Biochemist: The target is a DUF2513 domain-containing protein from an unclassified Synechococcus: MFSDPFIDEQFIRKLLRDINERRNDLPLHDRKIWPDAPDKILDHLQIIIDHNLIEGALIPFRGERTICIDKITWQGEEVLNRSS

The starting binder is an antibody Fv: VH: QVQLTESGPGLVAPSQSLSITCTVSGFTRKLYNDHWVRQPPGKGLEWLVVIDFEGDESYNSALKSRLSISKDNSKSQVFLKMNSLQTDDTAMYYCAREAGDTYWGQGTTLTVSS VL: DIELTQSPATLSVTPGDSVSLSCRASQSVGDYLHWYQQKSHESPRLLIKYVSQLVSGIPSRFSGSGSGTDFTLSINSVETEDFGMYFCQQVHQYPYTFGGGTKLEIK

This is the structural model for those sequences.
Amino acid sequence: MFSDPFIDEQFIRKLLRDINERRNDLPLHDRKIWPDAPDKILDHLQIIIDHNLIEGALIPFRGERTICIDKITWQGEEVLNRSS
Amino acid sequence: QVQLTESGPGLVAPSQSLSITCTVSGFTRKLYNDHWVRQPPGKGLEWLVVIDFEGDESYNSALKSRLSISKDNSKSQVFLKMNSLQTDDTAMYYCAREAGDTYWGQGTTLTVSS
Amino acid sequence: DIELTQSPATLSVTPGDSVSLSCRASQSVGDYLHWYQQKSHESPRLLIKYVSQLVSGIPSRFSGSGSGTDFTLSINSVETEDFGMYFCQQVHQYPYTFGGGTKLEIK
């Protein structure tokens, strides 16, 4: 999966599955998928963006840290399709 | 290549109104915030207004009574309107799109002079 | 409004020197701090976003650090093209505000 052993791959896969359930509604910002999106979710969304599993960006919104999610990439599809 | 281009009147008399258009090209993302910022000659940058990706507007409180922002997504345009111009409104006016990176136009000069 | 204070106001250096520019916020802005370069008669150019994230196309001699209220832009081995104005901007809350700038000039 990932070469960095400190990445929580199970949590990454969970977040990707949550995004995939809303795939036809993208683009969405994080609170549309996780209404109380804690810092743990936002931090892992940034890891997902950095590994090119989604296209997205941090865009400040009304004084809050907000991750906007545009689409799932081919690489993200590969992670979703692997058995765990 | 993302490009923002401001277009405005250049020179106006005091008490008149300003309308500036920002035209955006080469941009493909759908969630972004659009801002207007001005810079008086030889001075720093002053934030004016935003229209965010949910369509809400927030204004610099000192200027709120004179400002409005709007957009036409079909033309990829953002508009600034400012009423009751004074000579101290003379500045370079920039549009900026905040979408991960922030993209700036080249600016358009407004001179308010009698 | 969140006030950003930049120091020094002017920094005179020789190409090849390494420099640090300071930005201090009147209250915490978390990591919501950007750095811009502005040359004469040009629009601002984003160098560093969110304290330390280098923007694509910006030379790696630029780096940023800090958190909360104290932030630093560092330029390792200044080149002649680096002379100009540098501004910090907070994007923590509206109104967004900018520092007064540091002028980087040739000695």

How does it sit?

Structural biologist: Mainly against the target's Leu58–Phe61 strand and nearby loops. I mark binder residues HC or LC for heavy or light chain, numbering each sequentially. HC Leu31 meets target Pro27, Leu28 and Cys68, while HC Phe53 lies against His29, Ile59, Phe61 and Cys68. Acidic CDR-H2 residues pair with target Lys32 and Arg62, and LC Tyr32 and LC Tyr50 hydrogen-bond to the target's backbone. All structures and binding effects here are a model's presumably reasonable guesses, not measurements.

Biochemist: How does HC Arg29→Gly, in CDR-H1, alter the interaction?

Structural biologist: The predicted interaction is diminished. Arginine forms a salt bridge with target Asp70, whereas glycine makes no lasting contact and may loosen the loop. The parent sequence, meaning the best so far, stays.

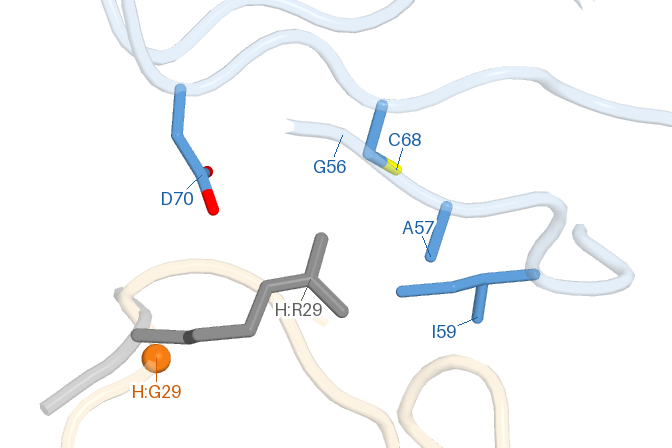
HC Arg29→Gly near target Asp70, with the old side chain gray, the new residue orange and target residues blue. Each close-up shows one of several predicted models, with close polar atoms joined by dashes; some don't hold up in repeat predictions, and the text doesn't count them.

Biochemist: What is the effect of HC Gly100→Leu in CDR-H3 with LC Tyr50→Asn in CDR-L2?

Structural biologist: Very unfavourable: predicted binding suffers greatly. The glycine skims the target strand, while the tyrosine covers target Leu58 and Pro60. Crowding or losing the ring could be responsible, but the variant cannot be placed reliably.

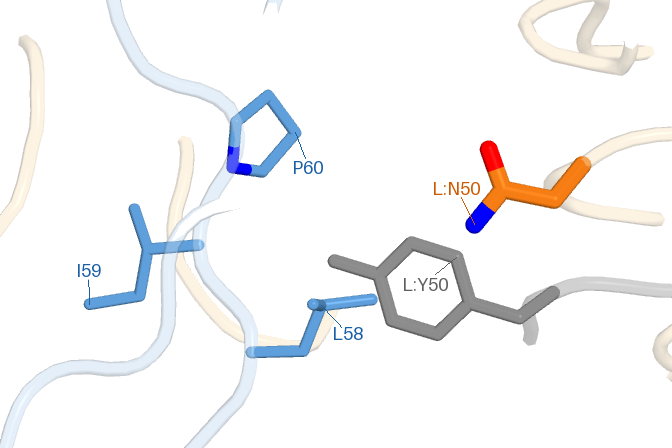
LC Tyr50→Asn beside target Leu58, Ile59 and Pro60.

Biochemist: Is HC Lys30→Val with HC Asp56→Glu beneficial, detrimental or neutral?

Structural biologist: Neutral, as modelled, so neither is kept. In CDR-H1, valine touches target Pro27 as lysine does. In CDR-H2, glutamate stays against target Arg62 but loses aspartate's salt bridge. HC Leu31 gains contact with target His29, perhaps compensating.

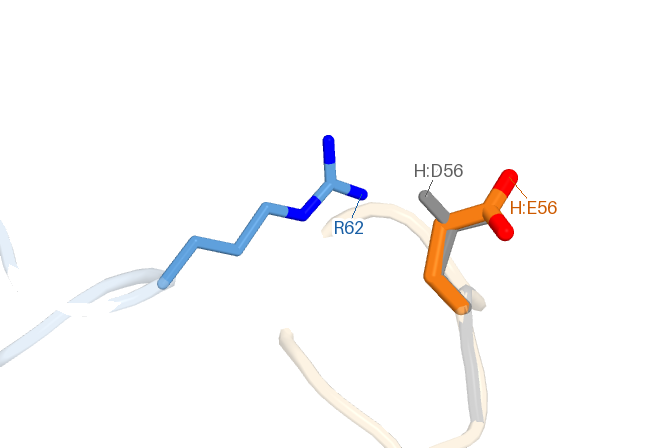
HC Asp56→Glu beside target Arg62.

Biochemist: Suppose I claim HC Phe53→Gly with HC Glu98→Ser beats the parent sequence. Do you agree?

Structural biologist: I disagree; it is predicted to bind far worse. The edits remove the CDR-H2 ring from the patch around target Ile59 and Phe61, and shorten a CDR-H3 side chain resting on Pro60. Lost packing is plausible, though no dependable pose emerges.

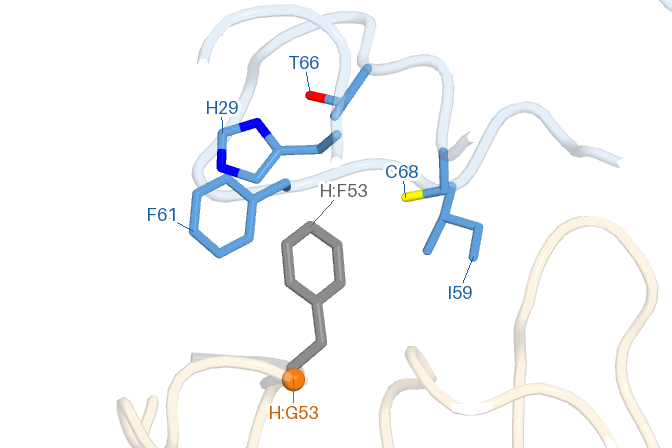
HC Phe53→Gly, overlaid on the earlier pose, with target His29, Ile59, Phe61 and Cys68.

Biochemist: What's the verdict on HC Glu54→Asp with LC His92→Asp?

Structural biologist: Unfavourable, with much weaker predicted binding. From CDR-H2, glutamate hydrogen-bonds to target His29, pairs with Lys32 and touches Phe61; the shorter aspartate only grazes His29. Either residue at LC 92, in CDR-L3, hardly reaches target Gly63. Lost reach seems likelier, but the edits aren't separated.

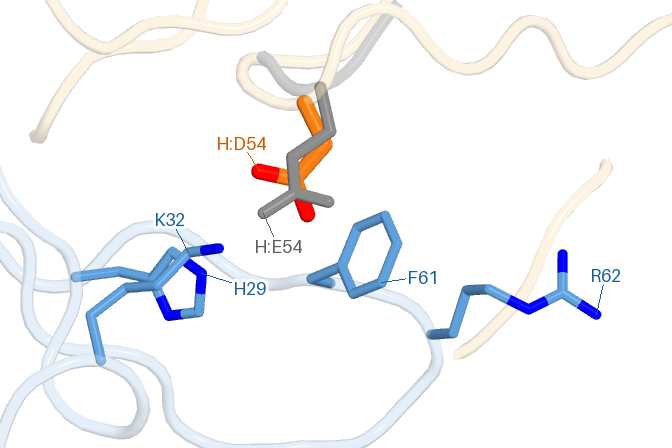
HC Glu54→Asp with target His29, Lys32, Phe61 and Arg62.

Biochemist: What does HC Tyr32→His, in CDR-H1, do to the interaction?

Structural biologist: It leaves the computed interaction essentially unaltered and isn't kept. Both rings merely brush target Ile59, and HC Arg29 adds packing against target Asp70 without evident benefit.

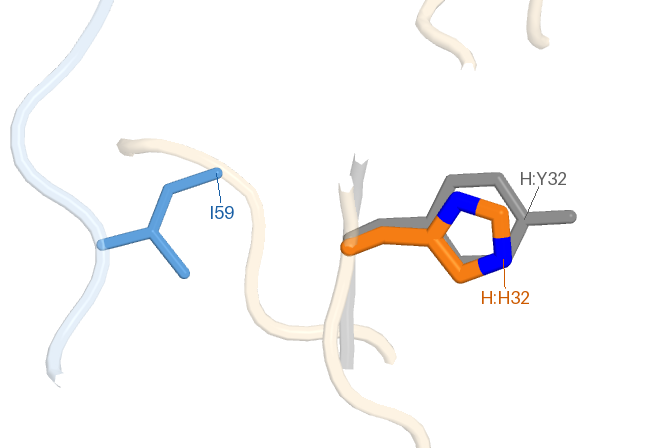
HC Tyr32→His near target Ile59.

Biochemist: How would you characterise HC Arg29→His with LC Tyr50→Phe?

Structural biologist: Favourable: predicted binding improves, and both enter the parent sequence. Histidine trades the salt bridge to target Asp70 for a hydrogen bond and settles against Gly56 and Ala57. Phenylalanine loses the hydrogen bond to target Leu58's backbone but still covers Leu58 and Pro60. HC Lys30 now engages target Asp70 and HC Glu98 reaches Ile59, while HC Glu54 loses its Lys32 pairing. A compact ring may seat CDR-H1 better, though neither edit earns sole credit.

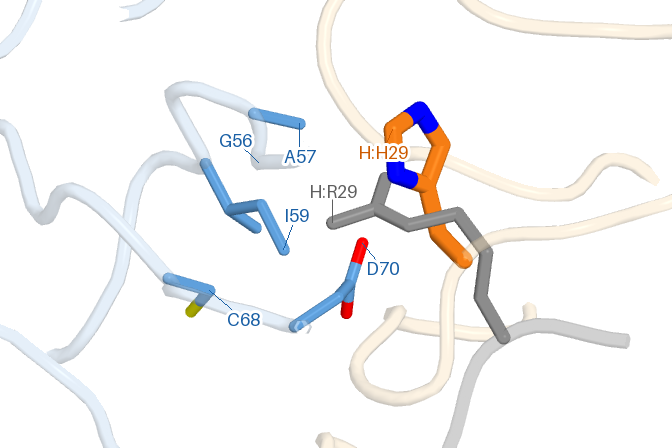
HC Arg29→His with target Gly56, Ala57 and Asp70.

Biochemist: Which label fits HC Tyr32→Ile?

Structural biologist: Strongly detrimental in the prediction. Contact with target Ile59 remains marginal, but HC His29 leaves target Ala57, HC Lys30 loses its backbone bond to Asp70, and HC Phe53 leaves Ile59. Since histidine is tolerated, a flat ring here may support the loop.

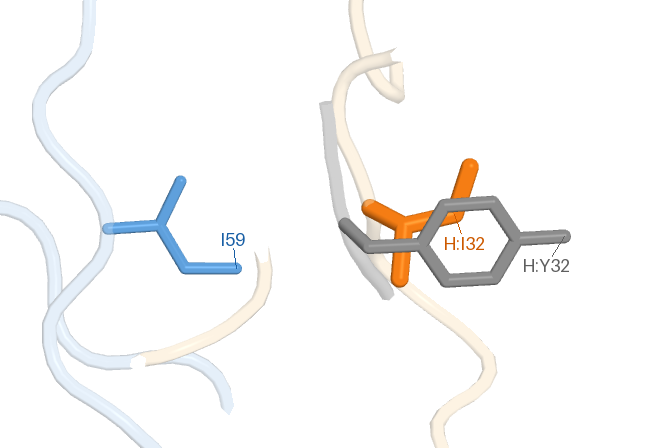
HC Tyr32→Ile near target Ile59.

Biochemist: Agree or disagree: LC Tyr96→Val, in CDR-L3, improves on the parent sequence?

Structural biologist: Disagree; expected binding is worse. Tyrosine only grazes target Pro60, yet with valine that touch disappears and HC Glu98 loses target Ileu59. The ring may brace neighbouring CDR-H3.

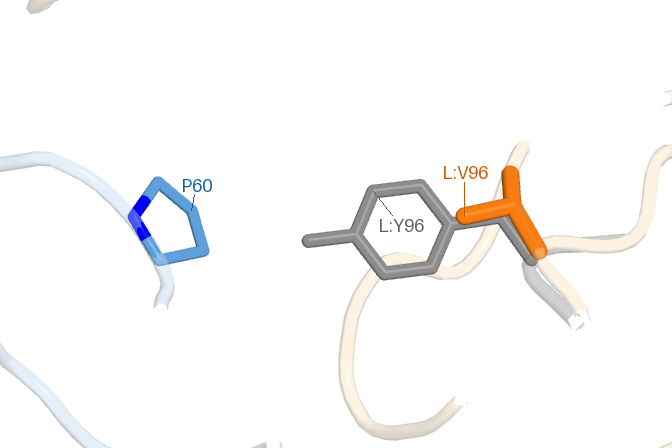
LC Tyr96→Val near target Pro60.

Biochemist: Your verdict on HC Leu31→Ile?

Structural biologist: Unfavourable, with far weaker modelled binding. Both isomers contact target Pro27, Leu28 and Cys68, but HC His29 comes off target Gly56 and Ala57, and HC Lys30 loses packing against Asp70. Branching nearer the backbone may displace these CDR-H1 neighbours.

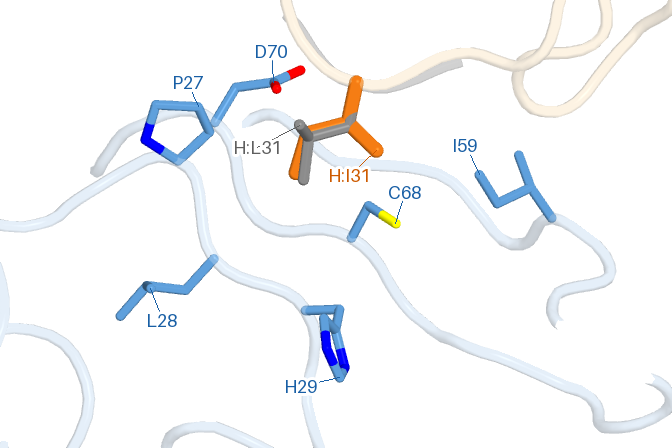
HC Leu31→Ile with target Pro27, Leu28, Cys68 and Asp70.

Biochemist: How does LC Tyr32→Phe, in CDR-L1, change the interaction?

Structural biologist: The predicted interaction is enhanced, and the edit is carried forward. The ring still lies along target Gly63, Glu64 and Arg65, without the hydrogen bond to Arg65's backbone. The contacts don't explain the gain; perhaps that bond doesn't repay stripping water from the hydroxyl.

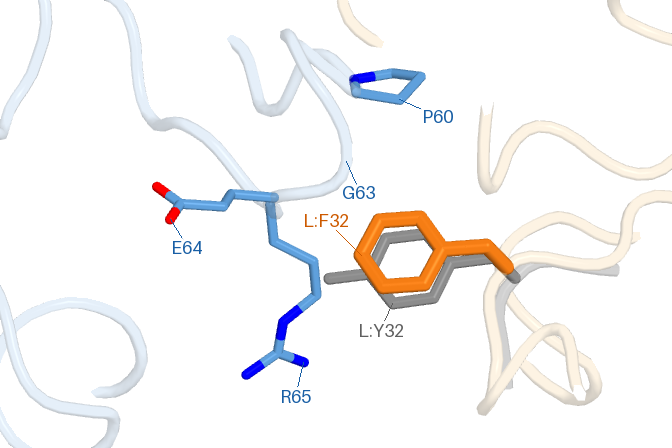
LC Tyr32→Phe beside target Gly63, Glu64 and Arg65.

Biochemist: What effect does HC His29→Ile with HC Phe53→Leu have?

Structural biologist: Unfavourable: computed binding suffers. Isoleucine touches target Asp70 but loses histidine's hydrogen bond and its contacts with Gly56 and Ala57. Leucine retains target His29, Ile59 and Phe61 but misses Cys68. Either loss could matter.

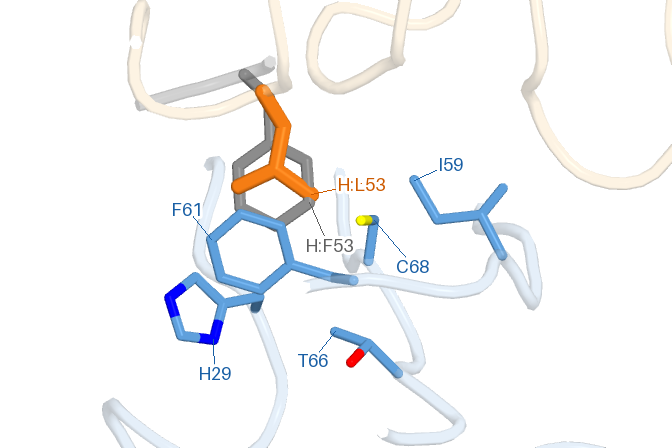
HC Phe53→Leu with target His29, Ile59, Phe61 and Cys68.

Biochemist: How would you label HC His29→Thr?

Structural biologist: Strongly detrimental, by prediction. Threonine touches target Asp70 without hydrogen-bonding, and Gly56 and Ala57 go uncovered. Farther away, HC Ala99 loses target Ile59 and LC Phe50 loses Arg65. Polarity alone apparently cannot replace histidine's reach and shape.

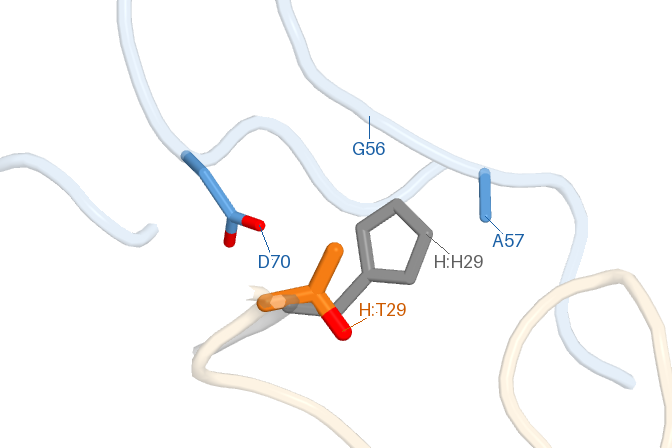
HC His29→Thr with target Gly56, Ala57 and Asp70.

Biochemist: Suppose I claim HC Gly100→Asp beats the parent sequence. Do you agree?

Structural biologist: I agree; it is predicted to bind better and becomes the parent sequence. Glycine's backbone by now hydrogen-bonds to that of target Leu58. Aspartate gives this up and only skims Gly56 and Ala57, but framework LC Lys49 bonds to the Leu58 backbone instead. LC Phe50 gains target Ile59 and HC Glu54 gains packing against Arg62, although some contacts go, including HC Glu54's bond to target His29. The benefit looks indirect.

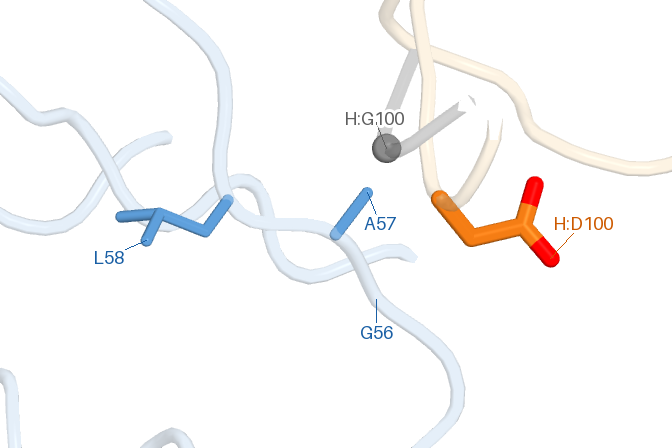
HC Gly100→Asp beside target Gly56, Ala57 and Leu58.

Biochemist: What's the verdict on HC Leu31→Ala?

Structural biologist: Unfavourable, with much weaker expected binding. Alanine keeps target Cys68 and gains a backbone hydrogen bond to Asp70, but loses Pro27 and Leu28. A methyl group probably underfills this hydrophobic patch.

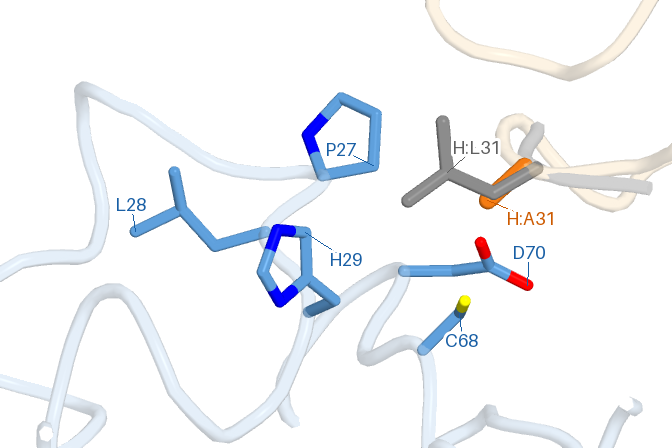
HC Leu31→Ala with target Pro27, Leu28, Cys68 and Asp70.

Biochemist: How does HC Leu31→Lys alter the interaction?

Structural biologist: The modelled interaction is greatly diminished. Of leucine's target partners, lysine keeps only Pro27, and HC Glu54 loses a salt bridge to target Arg62. A charged tip presumably suits this nonpolar surface poorly.

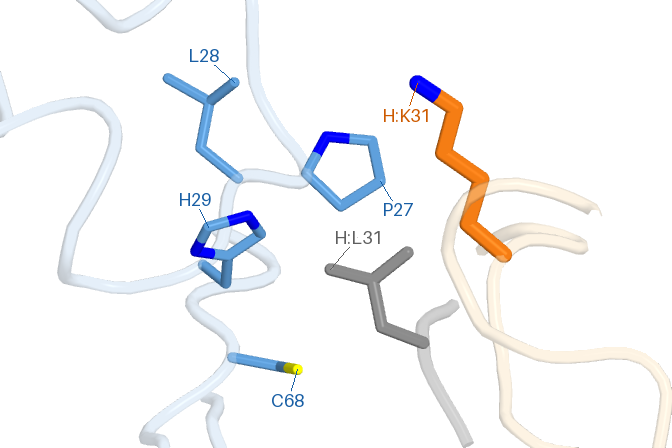
HC Leu31→Lys with target Pro27, Leu28 and Cys68.

Biochemist: How would you characterise HC Leu31→Val?

Structural biologist: Very unfavourable: predicted binding drops sharply. Valine holds target Pro27 and Cys68 but falls short of Leu28. As with isoleucine, HC His29 and HC Lys30 lose packing, again suggesting that branching near the backbone disturbs the loop.

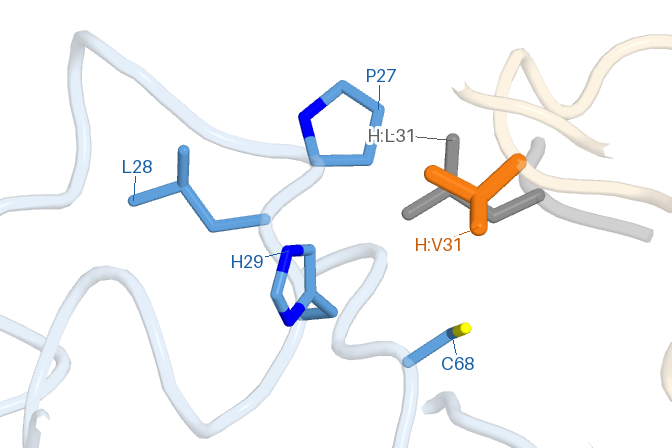
HC Leu31→Val with target Pro27, Leu28 and Cys68.

Biochemist: Is HC Leu31→Tyr with HC Asp52→Val beneficial, detrimental or neutral?

Structural biologist: Strongly detrimental, as computed. Tyrosine adds target His29, Ile59 and a backbone bond to Asp70, but loses Leu28. In CDR-H2, valine abandons aspartate's contact with target Phe61 and salt bridge to Arg62. HC Asn33 also loses its bond to target Pro60's backbone. Bulk, lost charge or both may be responsible.

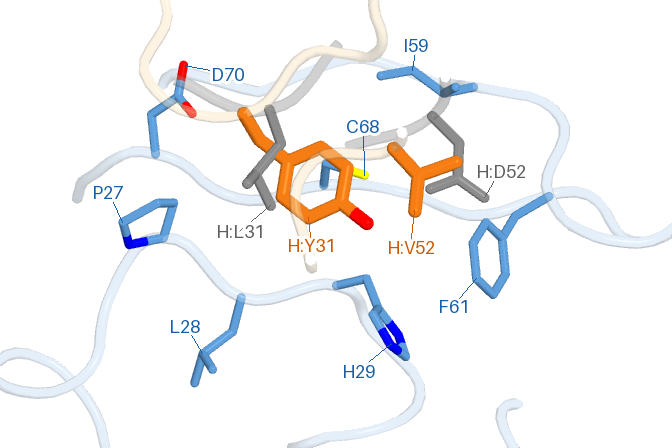
HC Leu31→Tyr and HC Asp52→Val with target Pro27, Leu28, Phe61 and Cys68.

Biochemist: Which design comes out best overall?

Structural biologist: The one carrying HC Arg29→His, HC Gly100→Asp, LC Tyr32→Phe and LC Tyr50→Phe. Its interface is confidently modelled, and its predicted binding is far better than the starting design's: VH: QVQLTESGPGLVAPSQSLSITCTVSGFTHKLYNDHWVRQPPGKGLEWLVVIDFEGDESYNSALKSRLSISKDNSKSQVFLKMNSLQTDDTAMYYCAREADDTYWGQGTTLTVSS VL: DIELTQSPATLSVTPGDSVSLSCRASQSVGDFLHWYQQKSHESPRLLIKFVSQLVSGIPSRFSGSGSGTDFTLSINSVETEDFGMYFCQQVHQYPYTFGGGTKLEIK

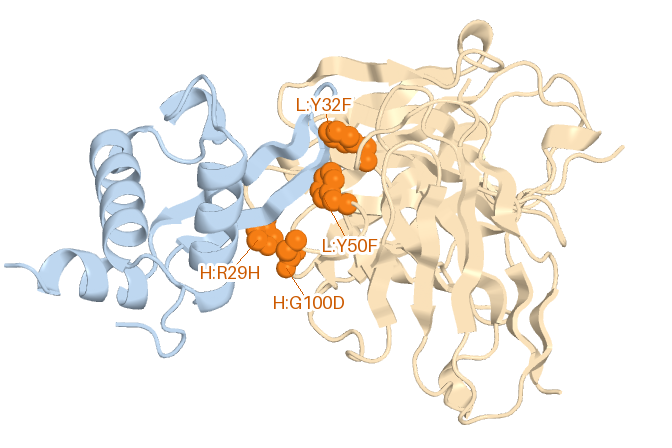
The final complex, with target pale blue, binder pale orange and side chains differing from the start as orange spheres.

Biochemist: So what does this target want from a binder?

Structural biologist: The predictions favour closely fitted nonpolar packing with polar partners around it. They prefer leucine at HC 31, against target Pro27, Leu28 and Cys68, and histidine at HC 29, spanning target Gly56 and Asp70. Phenylalanines suit LC 32 along target Gly63–Arg65, LC 50 over Leu58–Pro60, and HC 53 between Ile59, Phe61 and Cys68. HC Asp52 and HC Glu54 complement target Arg62, while HC Asp100 seems to help indirectly. The evidence for LC 50 and HC 52–54 comes only from paired edits.

The predictions argue against smaller, charged or β-branched residues at HC 31, and against shortening HC Glu54 or stripping rings from the interface. That includes the rings at HC 32 and LC 96, which hardly touch the target but appear to support the residues that do.